Researcher: The target is a bulb-type lectin domain-containing protein from Actinomycetes: MFKVHRSMAVAVAAVTLALGGMTAGGAQAAMVAQTEQSATVIQAAPEAQLRGDLILHAEDPANILEQNEAWVSPNGRASLIMQGDGNLVLYCDGEPVWQARDVWPNGYVAVFQSDGNFVVYDIDGNPIWASNTAGQGAYLAVQNDCNVVIYDRNGVPIWHTNTAS

The starting nanobody, numbered sequentially along its chain, is: QVQLVESGGGLVQAGGSLRLSCAASGSISNALLAGWYRQAPGKQRELVAAIFSRGSTNYADSVKGRFTISRDNAKNTVYLQMNSLKPGDTAVYYCNLKYLEGSDLQAYWGQGTQVTVSS

Here is the predicted structure of the unmutated complex.
């Protein structure tokens, strides 16, 4: 299934996802399956003309990444995908570079919450992974350098995927 | 603080159809996740279908192609259309809504509605 979401003035459309999710086959299989996937881009910012990073502010209620959706850096290099196989994976230039530990195969929604925490929930609503930035996180950046970083209100990085390149 | 009331259950012959409704006492627009679960006698409760806030759906393999979940935010109601019913679908069906409240995803459950499929 393909779904394209565009912000005004930005043609950041990423196309479509289909997954070959498996049982407890391990993260390796989940990461490989994503190469033929497309995901709906949800958070394409209008001012993200391939400059600056994609910024999600904790107070924004729309910071939700459902299965088969992606947050994509403005230059297209970084894609953080809540995959249909239940894994949360960051891709850089099409290559998997990070995954949330112990989420696969149970992840259903990832949320950057108003308390500043980044949390993955399973289908029953149990939190199964978190950045542990509650009370401190002010914004989450999906960066053009392929890093994903949570910053506090002073712009200090307090959590990251450590995937800059 | 959301109350859920299921309706639409009943006795139906195999091959028949039923539509379950789950009426919420408050807005469902902000529900991150809505679902239908079922529990047959002597079995554990199982997920039947789920629908996310943006409309993506997930179904148990045993009901794919036969059941359809939907939500009507204007009526604060979640539906389960059940077609081609089989005796194995006999169970109490429960509606569930999950809202992000503060730092937690809070779940609300209905009391259930009986579905009985006779052969």
């Amino acid at each position: 299934m393909f779904k394209v979401h565009r912000s005004m003035a930005v043609a950041v459309a990423a196309v479509t996802l289909a997954l070959g999710g498996m049982t407890a086959g391990g993260a390796q299989a989940a990461m490989v399956a994503q190469t033929e996937q497309s995901a709906t881009v949800i958070q394409a910012a209008p001012e993200a003309q391939l400059r600056g990073d994609l910024i999600l502010h904790a107070e924004d209620p729309a910071n939700i990444l459902e299965q088969n959706e992606a947050w994509v850096s403005p230059n297209g290099r970084a894609s953080l995908i809540m995959q249909g196989d239940g894994n949360l994976v960051l891709y850089c230039d099409g290559e998997p570079v990070w995954q949330a530990r112990d989420v696969w195969p149970n992840g259903y929604v990832a949320v950057f919450q108003s308390d500043g925490n980044f949390v993955v929930y399973d289908i029953d609503g149990n939190p199964i992974w978190a950045s542990n930035t509650a009370g401190q996180g002010a914004y989450l950046a999906v960066q053009n350098d392929c890093n994903v970083v949570i910053y506090d209100r002073n712009g200090v990085p307090i959590w990251h995927t450590n995937t800059a390149s | 603080q959301v109350q859920l009331v299921e309706s639409g259950g009943g006795l139906v012959q195999a091959g028949g159809s039923l539509r379950l409704s789950c009426a919420a006492s408050g807005s469902i627009s902000n529900a991150l996740l809505a679902g239908w679960y079922r529990q047959a006698p002597g079995k554990q409760r199982e997920l039947v279908a789920a629908i996310f806030s943006r409309g993506s759906t997930n179904y148990a393999d045993s009901v794919k192609g036969r059941f359809t979940i939907s939500r009507d935010n204007a009526k604060n109601t979640v539906y389960l259309q059940m077609n081609s019913l089989k005796p194995g679908d006999t169970a109490v069906y429960y509606c569930n809504l999950k809202y992000l409240e503060g730092s937690d995803l809070q779940a609300y459950w209905g009391q259930g509605t009986q579905v009985t499929v006779s052969s």

Modeller: All structures and changes in binding here are computed, and none is confirmed by measurement.

Researcher: The first round is F52H. In CDR2, the binder's F52 packs against the target's E66, Y108, V109 and I123. What happens?

Modeller: It is predicted to be strongly deleterious, so the starting design remains the baseline. The variant cannot be placed reliably on the target. Histidine is smaller and more polar than phenylalanine, and probably covers this largely hydrophobic patch poorly.

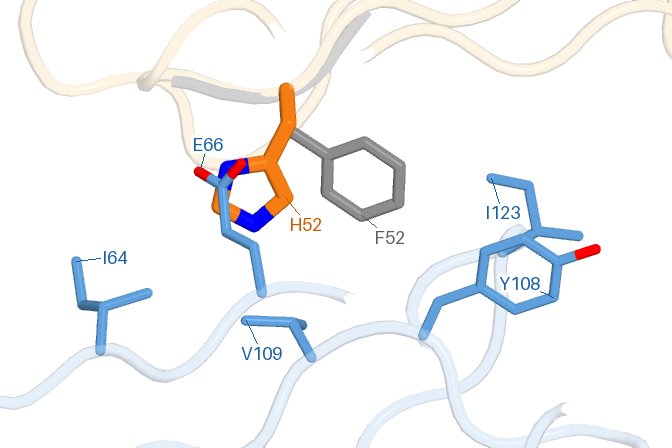
F52H laid onto the earlier pose near target I64, E66, Y108, V109 and I123, with the old side chain gray, the new one orange and target residues blue. In every panel, a dashed line is a polar contact in that particular model; the text counts only contacts that most of the models share.

Researcher: What about L32N in CDR1? The leucine rests on the target's I64 and V109.

Modeller: By the score it is far inferior, and its position on the target is uncertain. A polar amide would likely give up water here without finding hydrogen-bond partners on those aliphatic side chains.

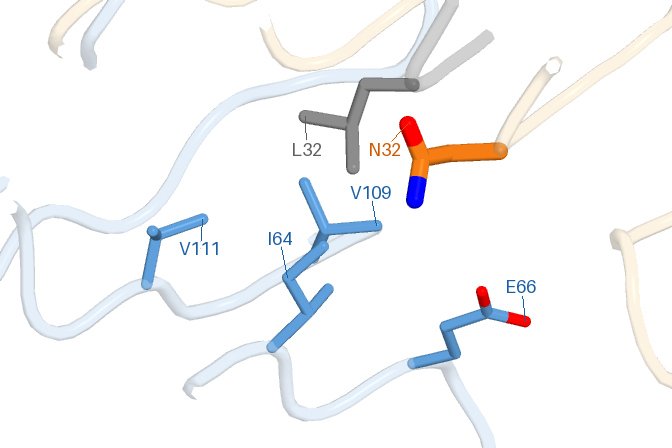
L32N with target I64, E66, V109 and V111.

Researcher: Next door is L33T, at a leucine that contacts the target's I123.

Modeller: The prediction is strongly deleterious, with no dependable binding geometry. Threonine is shorter and carries a hydroxyl, so it may supply too little nonpolar bulk.

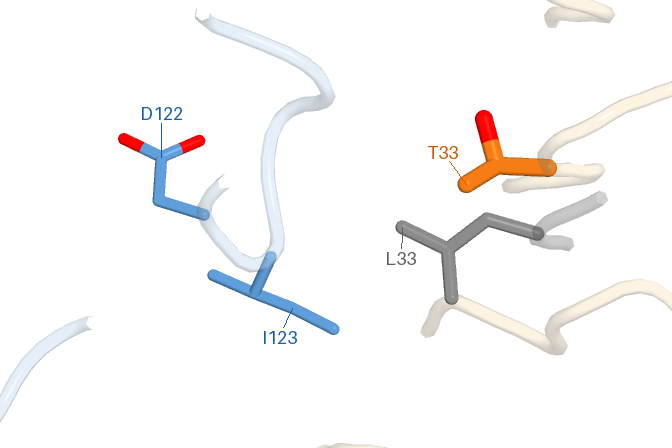
L33T beside target D122 and I123.

Researcher: How does D104Y fare? This CDR3 aspartate has no consistent contact with the target.

Modeller: It is predicted to be neutral and is not kept. The tyrosine only grazes the target's Y121, while the binder's R54 loses its packing against target I64. The ring apparently buries too little surface to matter.

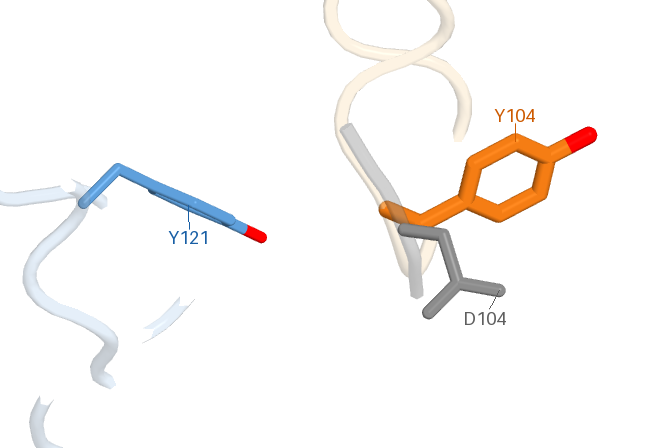
D104Y near target Y121.

Researcher: Now L32F/R54Y/L105F. L32 sits on target I64 and V109, and CDR3's L105 on target Y121 and G125. In CDR2, R54 packs against target I42, I64 and E66, hydrogen-bonds to the backbones of A62 and I64, bonds to E66 through its own backbone, and forms a salt bridge with E69.

Modeller: The combination is far inferior by the score, and no trustworthy arrangement emerges. Tyrosine cannot preserve the salt bridge, and the larger rings may crowd the leucine sites, but no single mutation can be blamed.

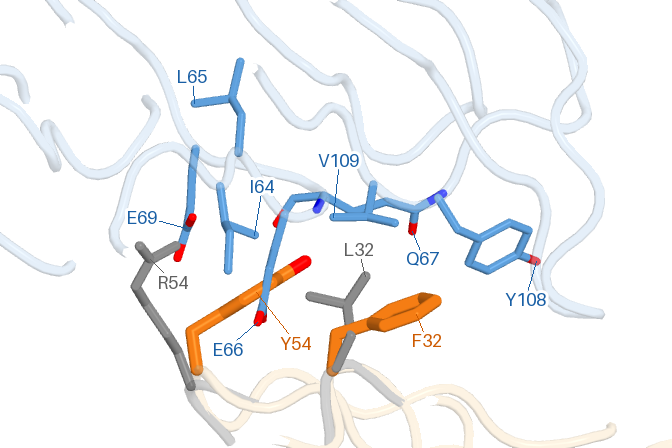
R54Y and L32F laid onto the earlier pose, with target residues including I64, E66, E69 and V109.

Researcher: And S103P? This CDR3 serine lightly brushes the target's Q113, D115 and Y121.

Modeller: Neutral, according to the prediction, so the baseline stands. Proline brushes the same residues, and the binder's R54 loses its packing on target I64. The loop seems to tolerate a stiffer residue without profiting from it.

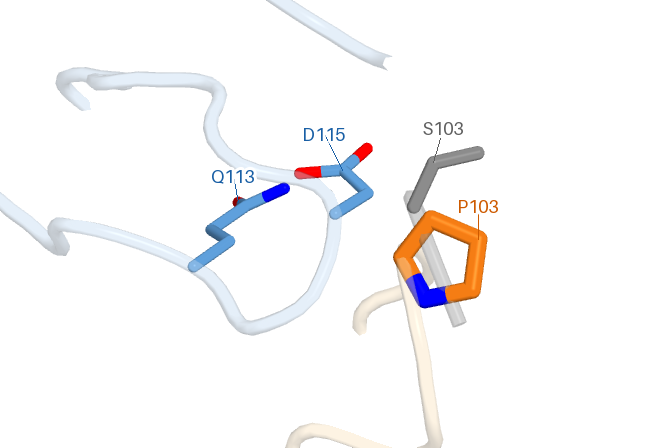
S103P beside target Q113 and D115.

Researcher: Take L33V/S53D/L100S. L33 touches target I123, CDR2's S53 hydrogen-bonds to target E66 through both side chain and backbone, and CDR3's L100 lies against target Q113 and Y121.

Modeller: Together they are predicted to be highly deleterious, leaving the binding mode unresolved. Aspartate could be repelled by E66, and shortening both leucines removes hydrophobic surface. Any of these could contribute.

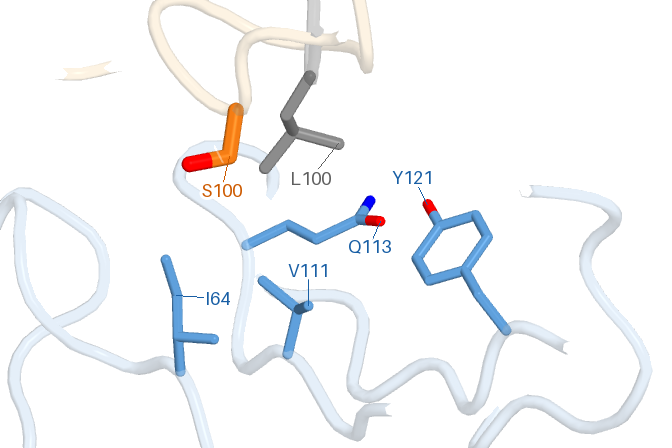
L100S with target I64, V111, Q113 and Y121.

Researcher: What of L32M/F52Y/L105D? L32 meets target I64 and V109, F52 covers target E66, Y108, V109 and I123, and L105 meets target Y121 and G125.

Modeller: This set is far inferior by the score, with no reliable placement. A charge replacing L105 or a hydroxyl added to F52 could disturb nonpolar packing, and methionine may fit less snugly than L32. Their effects cannot be separated.

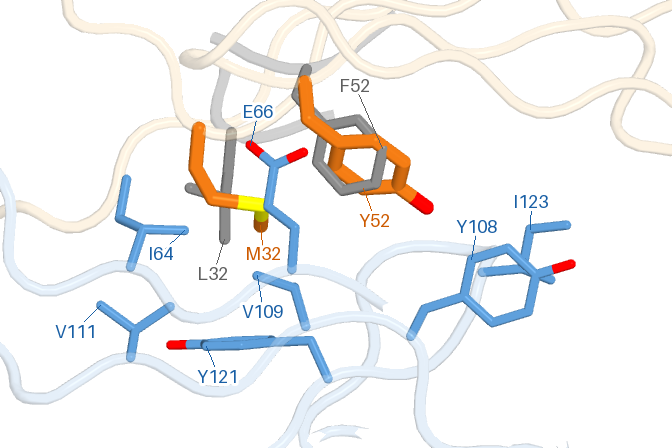
F52Y and L32M with target residues including I64, Y108, V109 and I123.

Researcher: Next is N58M in CDR2. The asparagine both packs against and hydrogen-bonds to the target's Y108.

Modeller: A large deleterious effect is predicted, and the complex is poorly defined. Methionine is longer, more flexible and a poor hydrogen-bond partner, which may make it a bad match for Y108.

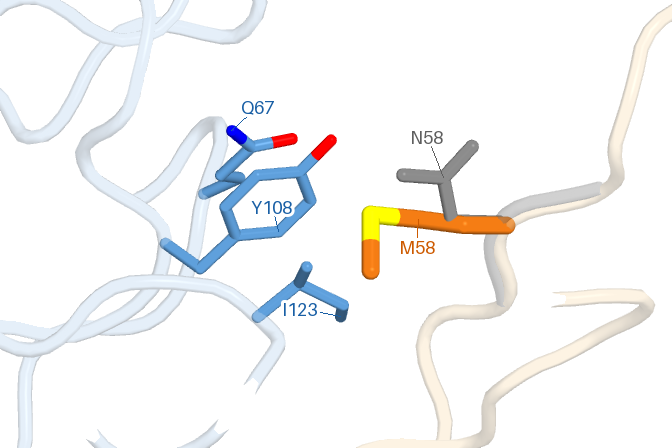
N58M laid onto the earlier pose near target Q67, Y108 and I123.

Researcher: What does R54K do? The arginine contacts target I42, A62, I64 and E66, and pairs with the charge of E69.

Modeller: It is inferior by the score, and its placement is uncertain. Lysine keeps the charge, but in this design it may not reproduce the spread of hydrogen bonds that arginine's broad guanidinium group offers.

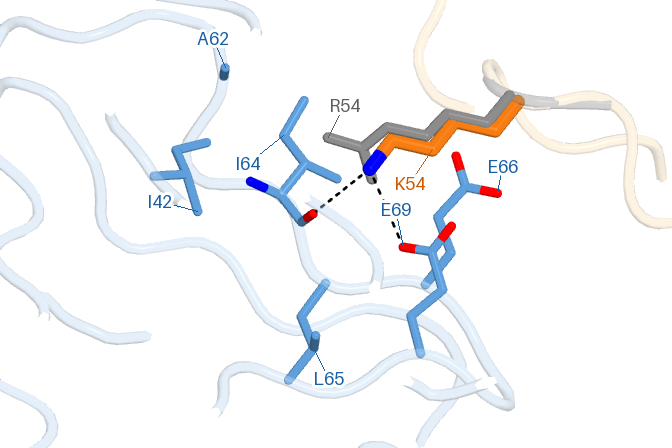
R54K with target I42, A62, I64, L65, E66 and E69.

Researcher: Now N58H, again replacing the asparagine that packs on and hydrogen-bonds to target Y108.

Modeller: It is predicted to be strongly beneficial and becomes the baseline. Histidine keeps both interactions with Y108 and also packs against target I123. Unlike methionine, it combines hydrogen bonding with a flat, rigid face, which plausibly explains the difference.

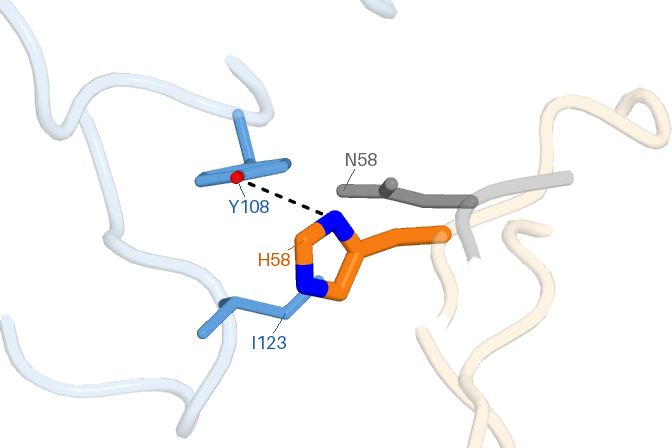
N58H with target Y108 and I123.

Researcher: On that baseline, what about L33I? The leucine now only skims target I123, D124 and G125.

Modeller: The variant is superior by the score, so I33 is carried forward. It makes faint contact with target D122, I123 and G125, while the binder's A50 stops packing on I123. These contacts don't explain the gain. Isoleucine branches near the backbone like threonine but keeps leucine's nonpolar bulk, so it may support the binder's local shape.

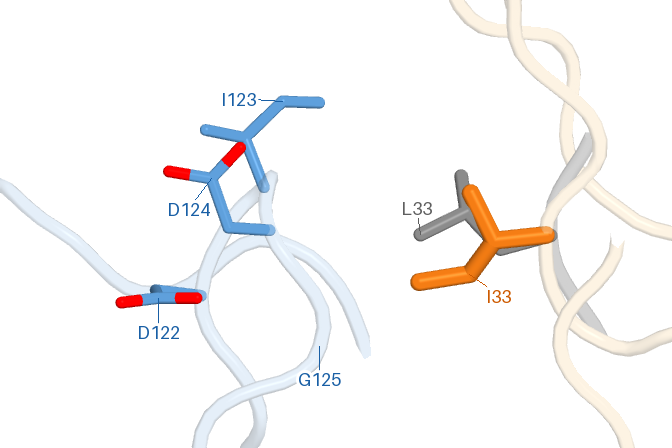
L33I near target D122, I123, D124 and G125.

Researcher: Then S103G. In the current baseline, the serine rests against the target's D115.

Modeller: The prediction is beneficial, and G103 joins the baseline. Glycine has just glancing contact with target Q113, D115 and Y121, so added packing is an unlikely cause. It may let CDR3 adopt a backbone shape that serine and proline disfavor.

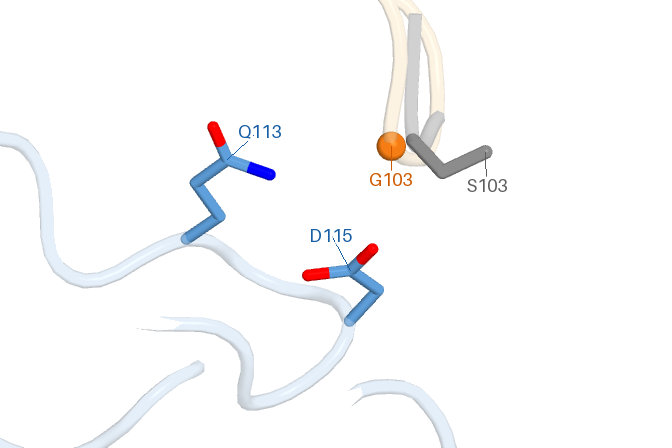
S103G near target Q113 and D115.

Researcher: Consider S53L/R54K/Q106N. S53 now bonds to target E66 only through its backbone. R54 has a backbone bond to E66 too, packs on target I64, E66 and E69, and forms the E69 salt bridge. CDR3's Q106 has no lasting target contact.

Modeller: The trio is superior by the score and becomes the baseline. L53 keeps the backbone bond and adds packing on target I64. K54 retains those arginine contacts and hydrogen-bonds to the backbone of I64, while N106 makes no stable contact. The leucine's packing may help, but no mutation is isolated here. Since R54K alone was inferior on the starting design, lysine's suitability may depend on its surroundings, or the other mutations may offset its cost.

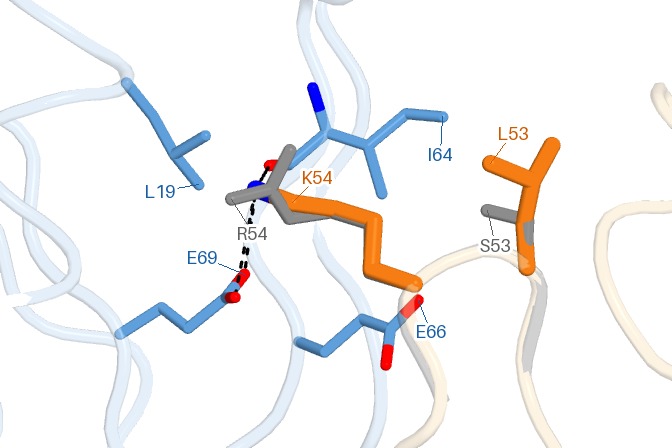
R54K and S53L, with the old binder laid onto the new pose, near target L19, I64, E66 and E69.

Researcher: What happens with F52R? The phenylalanine still lies across target E66, Y108, V109 and I123.

Modeller: It is predicted to be strongly deleterious. Arginine packs on target E66, Q67 and Y108 and hydrogen-bonds to Q67 and the Y108 backbone, but leaves V109 and I123. The binder's S56 loses its packing and backbone bond to E66, although binder I33 and A50 gain contacts with Y108 and I123, respectively. The new interactions apparently cannot replace a nonpolar ring on this patch.

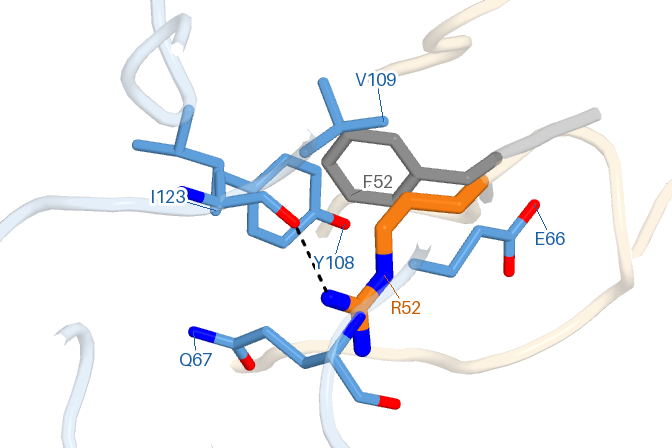
F52R with target E66, Q67, Y108, V109 and I123.

Researcher: And G55T? This CDR2 glycine hydrogen-bonds to target E66 through its backbone.

Modeller: By the score it is inferior, so glycine stays. Threonine loses that bond and hardly reaches E66. A branched side chain probably hinders the turn that points the backbone at the glutamate.

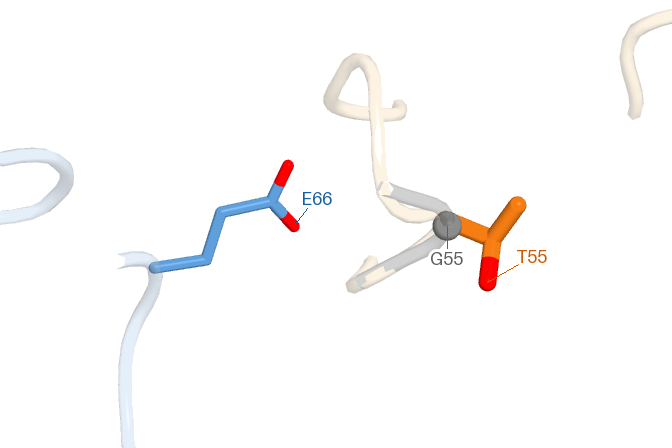
G55T beside target E66.

Researcher: How about K54M? The lysine packs on target I64, E66 and E69, hydrogen-bonds to the I64 backbone, bonds to E66 through its own backbone, and forms the salt bridge with E69.

Modeller: The predicted effect is strongly deleterious, and the baseline is unchanged. Methionine keeps the packing on I64 and E66 and the backbone bond to E66, but loses the I64 hydrogen bond and all contact with E69. Its length is similar to lysine's, so the missing charged tip is the likely cause.

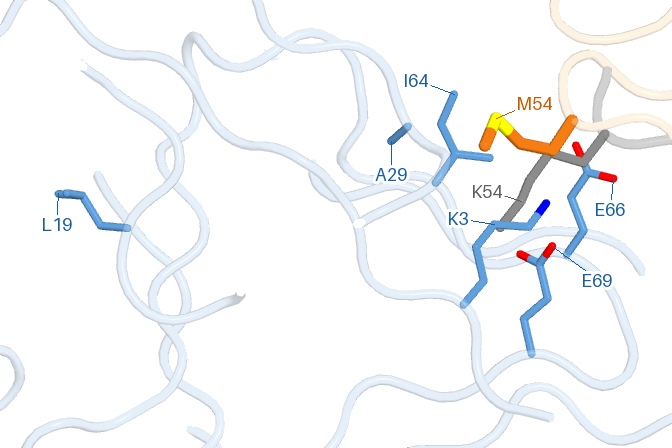
K54M with target residues including I64, E66 and E69.

Researcher: Which design is best overall?

Modeller: The one carrying L33I/S53L/R54K/N58H/S103G/Q106N. It is far superior to the start by the score, and its interface is predicted with confidence. Its sequence is: QVQLVESGGGLVQAGGSLRLSCAASGSISNALIAGWYRQAPGKQRELVAAIFLKGSTHYADSVKGRFTISRDNAKNTVYLQMNSLKPGDTAVYYCNLKYLEGGDLNAYWGQGTQVTVSS

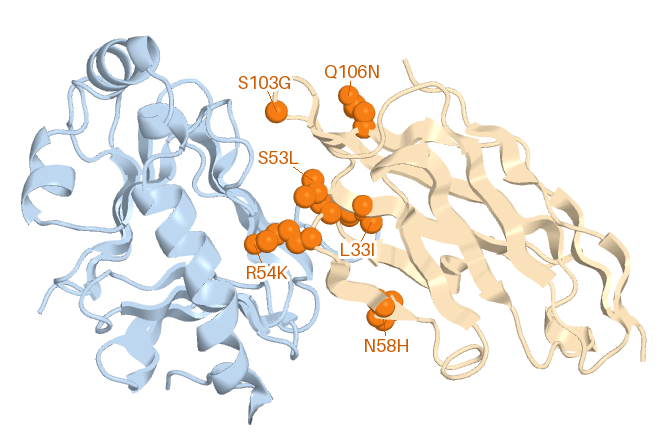
The whole final complex, with the target pale blue, the binder pale orange and side chains that differ from the start as orange spheres.

Researcher: What does this target want from a binder?

Modeller: The predictions favor nonpolar cover for its hydrophobic patch. Binder F52 spans target Y108, V109 and I123, L32 covers I64, V109 and V111, and L53 adds to the packing on I64. At binder position 58, they favor histidine's polar ring against target Y108 and I123. Isoleucine is preferred at 33, despite little direct contact.

For the target's acidic residues, they favor a positive side chain at binder position 54 to pair with E69, and a CDR2 turn whose backbone, from L53 through G55 to S56, hydrogen-bonds to E66.

In CDR3, glycine is favored at 103, and in the final model its backbone bonds to target Q113. Binder L100 and L105 pack on target Y121, though they were only changed in combinations. Binder K98 rests on target D124 and G125, while framework Y37 bonds to D124 and L47 packs on I123, but those positions are untested.

The predictions argue against polar or charged replacements at binder positions 32 and 52, threonine at 33 or 55, methionine at 58, and losing the positive charge at 54.